# Tuning a minibinder against CAHE_0273

The surface this binder covers on CAHE_0273, a UPF0102 protein from Cardinium, centres on an exposed beta-strand edge. Beside it, helices and loops present a mix of hydrophobic side chains and positively charged arginines.

Target sequence: MPTKNMAQAFGQYAEIVAADYLVKKGFKILAQNFRYKRFEIDLIVKKDELIVFVEVKARKNNLFGHPEDFVNRKKMRALRLAATHYLRTQNNQQAIRFDIIAVLGS

The 94-residue starting minibinder: MSDIEILREFIAELEFLLENRNRMSYDELAAAFDRIQDGLEEQFGPGINVRLIVVPLPDPTEEEKIAVLMQQVNALIAQAEDEIEELEEELAEQ

The two are predicted to dock like this:
Amino acid sequence: MPTKNMAQAFGQYAEIVAADYLVKKGFKILAQNFRYKRFEIDLIVKKDELIVFVEVKARKNNLFGHPEDFVNRKKMRALRLAATHYLRTQNNQQAIRFDIIAVLGS
Amino acid sequence: MSDIEILREFIAELEFLLENRNRMSYDELAAAFDRIQDGLEEQFGPGINVRLIVVPLPDPTEEEKIAVLMQQVNALIAQAEDEIEELEEELAEQ
């Protein structure tokens, strides 16, 4: 399906751009497309004593989207639950952060 | 001050940026937002905040930078409001 393949390719492009952005900022990628049960985290990265859990959004050309397009209460709760599980498997006490990276395309 | 009262103060500071975005430069708004984010994370830890990062089109205008920043401000307000609601639910269960 042409539309599905183009949307899938744009999403894959956005994840590559987000990962490159984070590496250029000095982050090390710990995991990509991490899955636990029904939860999915696009990127998990680390810099110093900070672990960042990242959701990547591919946006075509709308900088002025509604707040619910970026911050969805149910999505954020699910992300926090998945992050809690990840941290327990690491036996760590590191500081955490949650980032949403919106990658704009033409 | 209670955690709820502290969160409400952070929300008021963020709302000030929204209300005054046409009276401040991007650099002034960004610096103020950074200070508010740092204060919030100092009080509650870095996990309190979900940071919205926009990888922009090349060479964004001042207006585009401010618009992106205001989306970040609104996202933090929503997160602080959610935290207040969770705290209020916890108090009601006691």

The binder lays its own strand along that edge, with R51, I53 and V55 making backbone hydrogen bonds to the target stretch from F98 to L104. Its third helix rests against target F64, F70, V71 and R73.

All structures here, and all verdicts on whether a change helps, hurts or leaves binding alone, are computed rather than measured. Each trial makes one change to the running best, and only improvements are carried forward.

## 1. What does A67->L do in the third helix?

A67->L is expected to leave affinity about the same, so alanine stays. Binder A67 touches target F64, whereas the larger leucine finds no lasting partner. Binder P46 also loses its contact with target I96, and binder E86 its salt bridge to target R77, at no apparent net cost.

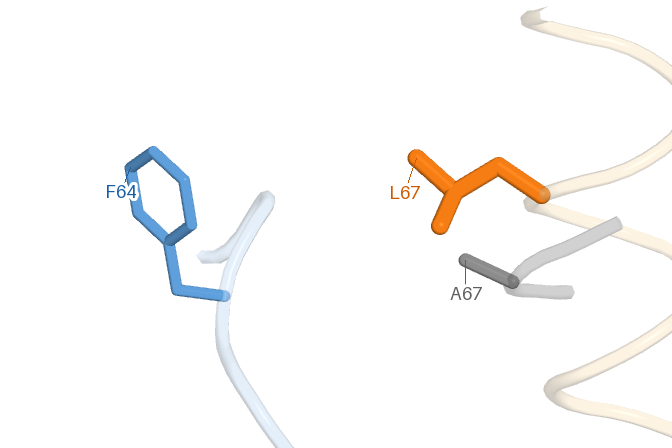
A67->L beside target F64, with the old side chain in gray, the new one in orange and the target in blue. Only one of the repeated predictions is pictured each time, with dashes for its possible hydrogen bonds; only those that persist from model to model count as bonds in the text.

## 2. Is there room for P46->W?

With P46->W, the design is expected to be a weaker binder. P46 sits in the loop leading into the binder's strand and leans on target I96. Tryptophan offers more hydrophobic surface, but the variant cannot be placed reliably on the target, so whether crowding is to blame is unclear.

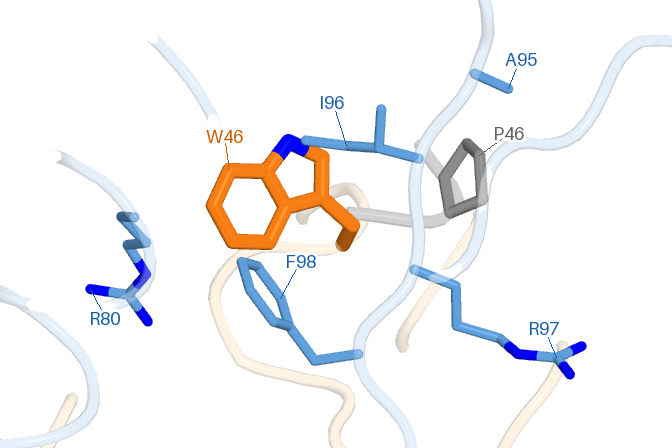
P46->W with target R80 and A95 through F98.

## 3. How does P46->I compare?

P46->I is also expected to reduce affinity. Isoleucine could in principle meet target I96 as proline does, yet the modelled complex is uncertain. Both replacements remove the ring that restricts proline's backbone, suggesting that loop shape matters here.

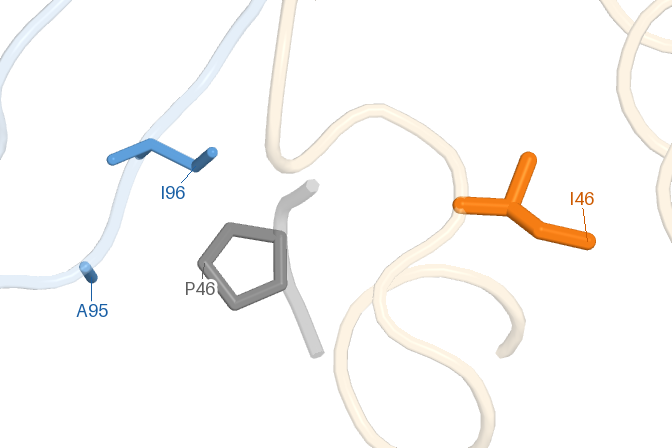
P46->I overlaid on the earlier design's pose, near target A95 and I96.

## 4. Does the polar change L57->N suit the loop after the strand?

The L57->N variant is expected to be a weaker binder. Binder L57 only grazes target L104, and with asparagine no dependable binding arrangement emerges. So light a contact does little to explain the loss.

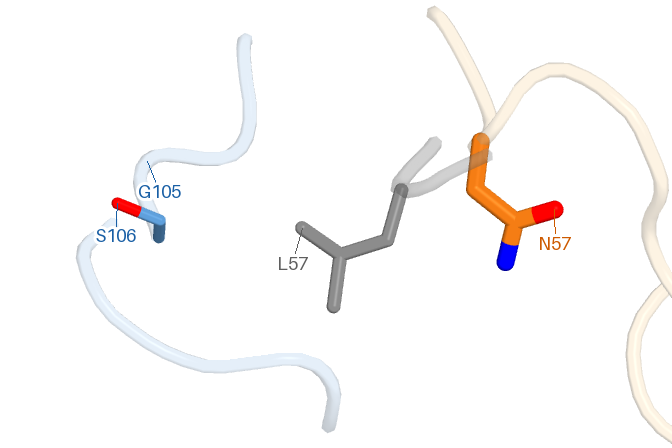
L57->N near target G105 and S106.

## 5. What happens when R51->S removes a charge?

R51->S is expected to reduce affinity. On the binder's strand, R51 hydrogen-bonds through its backbone to target F98 and I100 while lying against target R97. Removing one of two neighbouring positive charges should ease repulsion, but serine also gives up most of the side chain, and the binder's placement becomes doubtful.

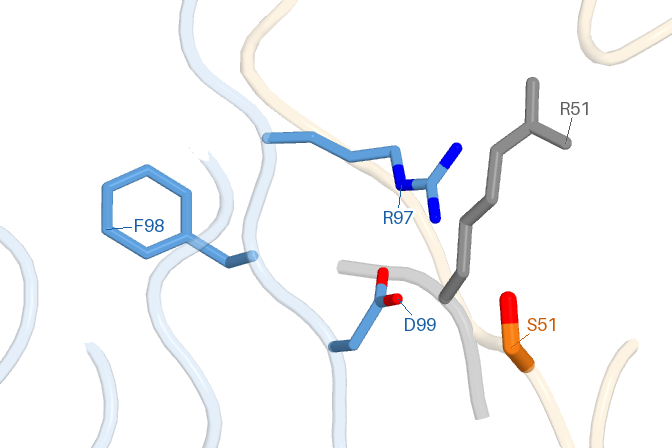
R51->S superimposed on the earlier design's pose, with target R97, F98 and D99.

## 6. What about a hydrophobic side chain, R51->L?

The design with R51->L is likewise expected to be a weaker binder. Leucine has more carbon than serine to lay against the stalk of target R97, but the prediction offers no trustworthy geometry in which to see such a contact.

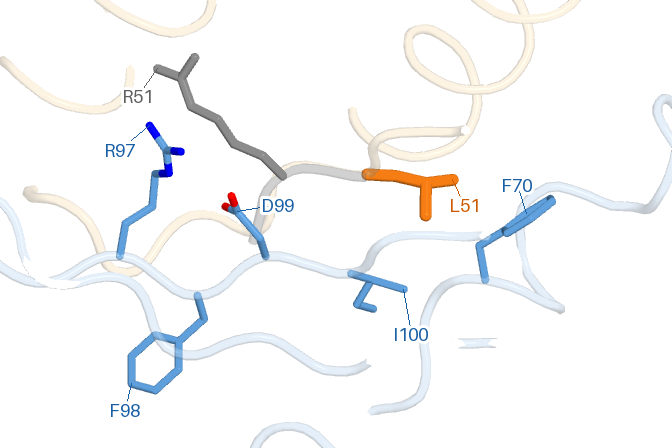
R51->L with target F70 and R97 through I100.

## 7. Does the longer reach of R51->M matter?

R51->M, too, is expected to reduce affinity. Methionine approximates arginine's flexible stalk without its charged tip, and again the docking is unresolved. The tip may contribute something despite nearby target R97, though the contacts do not show what.

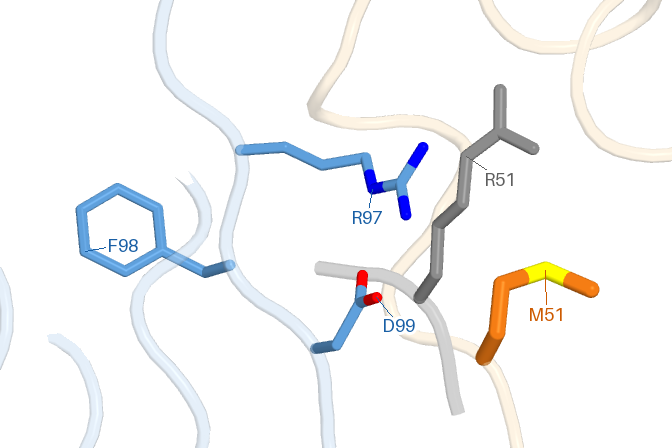
R51->M alongside target R97, F98 and D99.

## 8. How much difference does I48->L make?

I48->L is expected to make the design a weaker binder. This binder loop residue has no persistent contact with the target, yet moving its side-chain branch leaves the complex poorly defined. The contacts offer no explanation.

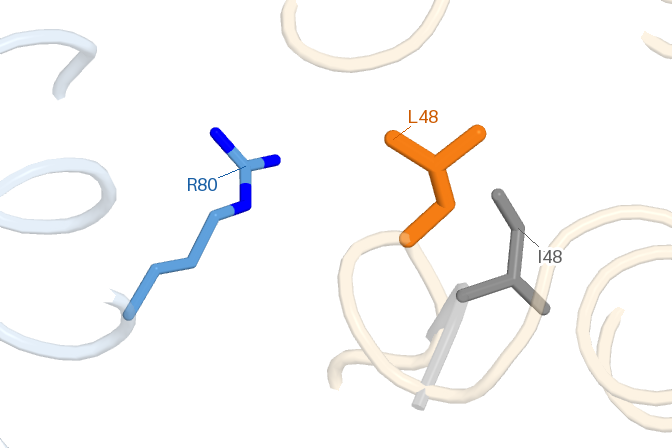
I48->L with target R80.

## 9. Can the strand take a charge with L52->E?

Introducing L52->E is expected to reduce affinity. Binder L52 nestles against target F70 and I100, while the glutamate variant has no convincing fit. A likely reason is the cost of stripping water from a carboxylate to set it among hydrophobic groups.

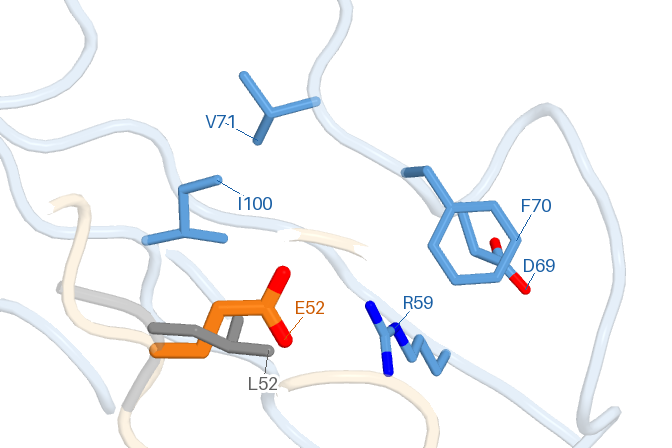
L52->E among target R59, D69, F70, V71 and I100.

## 10. Can the same site take a ring with L52->F?

L52->F is expected to enhance affinity, and this variant becomes the running best. Phenylalanine keeps leucine's contacts with target F70 and I100 and also reaches A102, so its broad ring probably fills this hydrophobic patch more fully.

Elsewhere, binder V68 now meets target L63. Binder V55 loses its backbone hydrogen bond to target L104, and binder E86 its salt bridge to target R77.

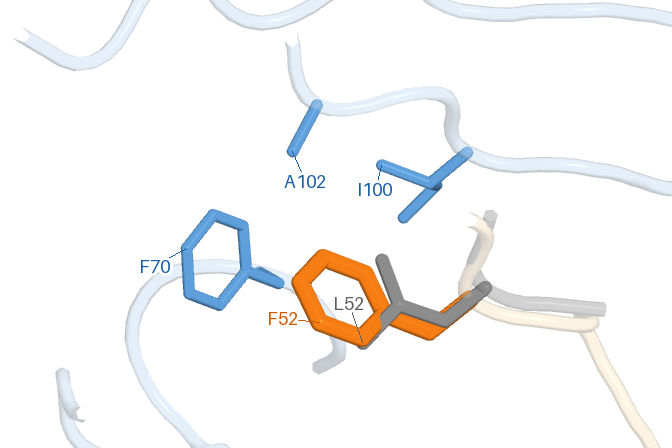
L52->F with target F70, I100 and A102.

## 11. Is L57->I an even swap?

With L57->I, the design is expected to be a weaker binder. In the running best, binder L57 rests against target L104; with isoleucine, the binding mode is unclear. Since asparagine also fares poorly here, the site may depend on leucine's shape as well as its hydrophobicity.

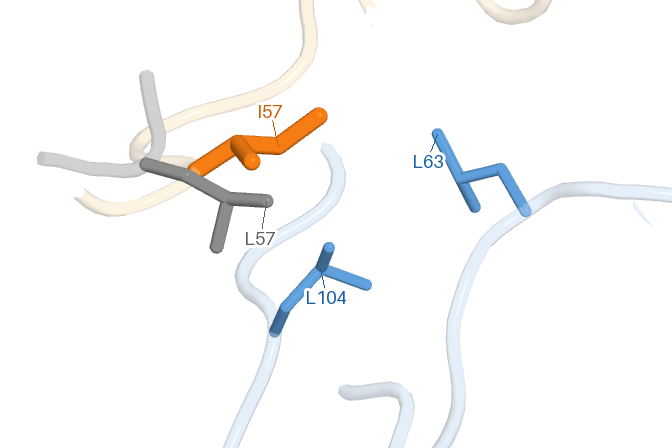
L57->I near target L63 and L104.

## 12. How does the loop respond to P46->L?

P46->L is expected to reduce affinity sharply. Binder P46 still touches target I96 in the running best, and the leucine variant cannot be positioned with any certainty. Three different hydrophobic replacements now point to a role for proline's backbone constraint.

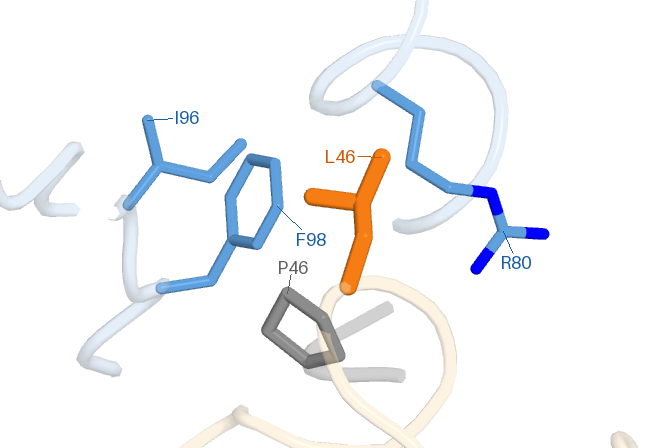
P46->L with target R80, I96 and F98.

## 13. What does a second ring on the strand, I53->Y, do?

The I53->Y variant is expected to be a weaker binder. Binder I53 contacts target Y21 and D99, while its backbone pairs with target I100 and A102. Tyrosine may be too long for that space, although the variant's structure is too uncertain to confirm this.

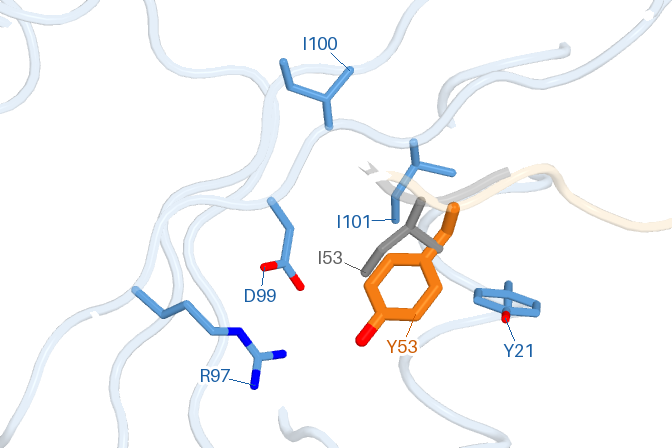
I53->Y with target Y21, R97, D99, I100 and I101.

## 14. Does the branched side chain of R51->I suit the strand?

R51->I is expected to give a much weaker binder. Isoleucine generally favors beta strands, but arginine's contact with target R97 and its backbone pairing give way to an unreliable model. All four uncharged replacements lose ground, hinting that arginine's length or charged tip outweighs any repulsion.

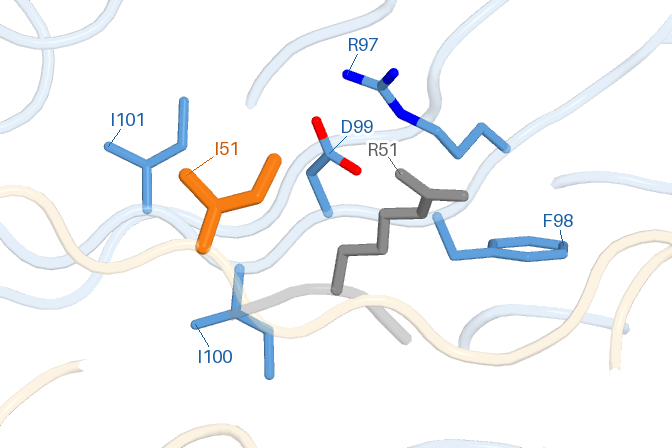
R51->I laid over the earlier design's pose, beside target R97 through I101.

## 15. What follows from Q79->Y in the third helix?

Q79->Y is expected to enhance affinity greatly, and it joins L52->F in the running best. Binder Q79 touches target V71. Tyrosine keeps that contact, adds target M76 and hydrogen-bonds to target R80. A hydrophobic ring tipped with a hydroxyl seems well matched to this partly oily, partly charged surface.

The binder also shifts. Its E41 forms a salt bridge with target R97, its N49 pairs with the backbone of target F98, and its F52 reaches target V71. Meanwhile, binder P46 leaves target I96, and binder V50 leaves target D99 and I100. Some of the predicted gain may come from this reseating.

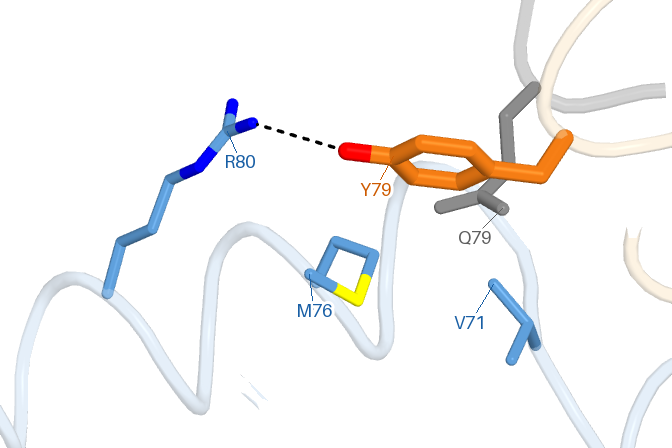
Q79->Y with target V71, M76 and R80.

## 16. How does a positive charge from I48->K fare?

With I48->K, the design is expected to be a stronger binder, so the change is kept. Binder I48 has no stable target partner, and lysine only brushes target R80, a like charge, so direct attraction is an unlikely cause.

The surrounding loop does rearrange its contacts: binder P46 meets target L50 and R97, and binder G47 makes a backbone hydrogen bond to target I96, while the bond from binder N49 to target F98 disappears. Lysine, more comfortable in water than isoleucine or leucine, may let the loop settle differently.

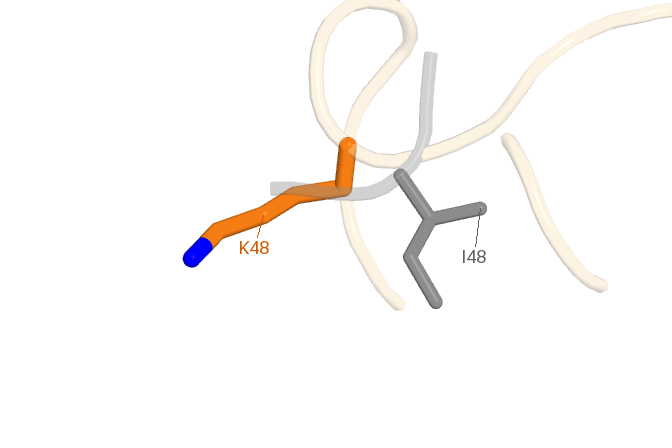
I48->K, with no target residue close enough to be drawn.

## 17. What does F52->I do in the shifted interface?

F52->I is expected to reduce affinity substantially, so phenylalanine stays. Binder F52 presses against target F70, V71 and I100, whereas isoleucine loses F70 and only skims the others. Binder Y79 picks up a contact with target V71, but binder P46, L57 and D59 lose their links to target L50, F10 and S106, respectively. Underfilling the central patch may loosen both ends of the strand.

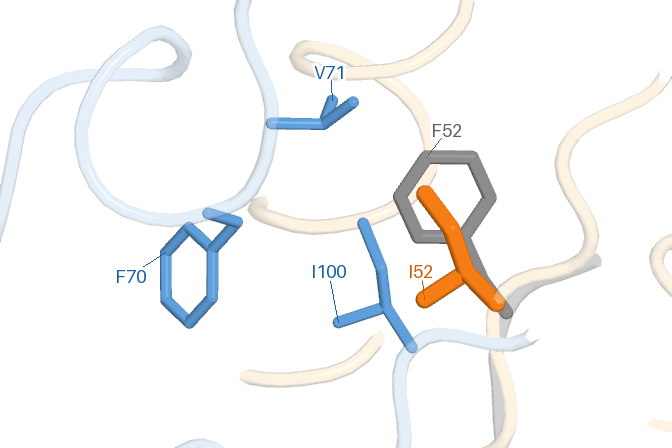
F52->I with target F70, V71 and I100.

## The overall best design

The best design in the series carries I48->K + L52->F + Q79->Y and is expected to be a much stronger binder than the start.

Its sequence: MSDIEILREFIAELEFLLENRNRMSYDELAAAFDRIQDGLEEQFGPGKNVRFIVVPLPDPTEEEKIAVLMQQVNALIAYAEDEIEELEEELAEQ

The complex is predicted with confidence. The binder's strand pairs along the target edge, its L57 sits among target F10, Y13, V17 and V103 through G105, and its third helix runs from target N62 and L63 across to R80.

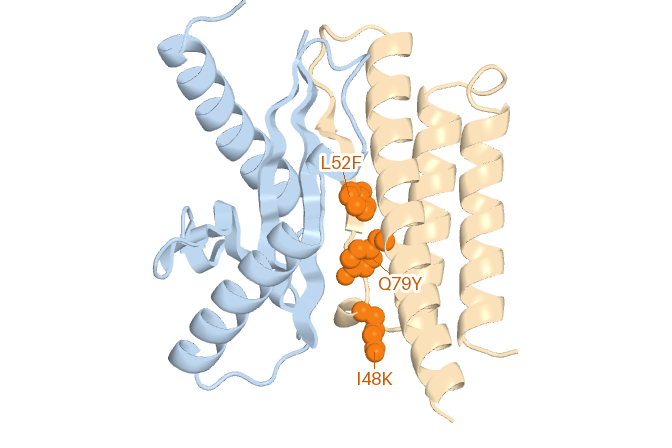
The whole final complex, with the target in pale blue, the binder in pale orange and the side chains that differ from the start as orange spheres.

## What this target wants from a binder

The predictions favor a strand whose backbone, at binder positions 51, 53 and 55, pairs with target F98, I100, A102 and L104. Phenylalanine is the best residue tried at binder position 52, covering target F70, V71 and I100. On the strand's other face, the compact I53 and V55 meet target Y21 and I101, and arginine is preferred at 51 even beside target R97.

On the binder's third helix, the models favor tyrosine at 79, against target M76 and R80. Binder Q71 hydrogen-bonds to target N62 and G65, and the acidic binder residues D82 and E86 pair with target R73, as binder E41 does with target R97, though no trial tests these positions. In the binder's loops, the preferences are proline at 46, lysine at 48 and leucine at 57.

The predictions argue against glutamate or isoleucine at binder position 52, a bulky tyrosine at 53, hydrophobic substitutes for P46 and the uncharged replacements tried for R51. Even exchanging leucine and isoleucine deserves care, since at binder positions 48 and 57 it is expected to reduce affinity.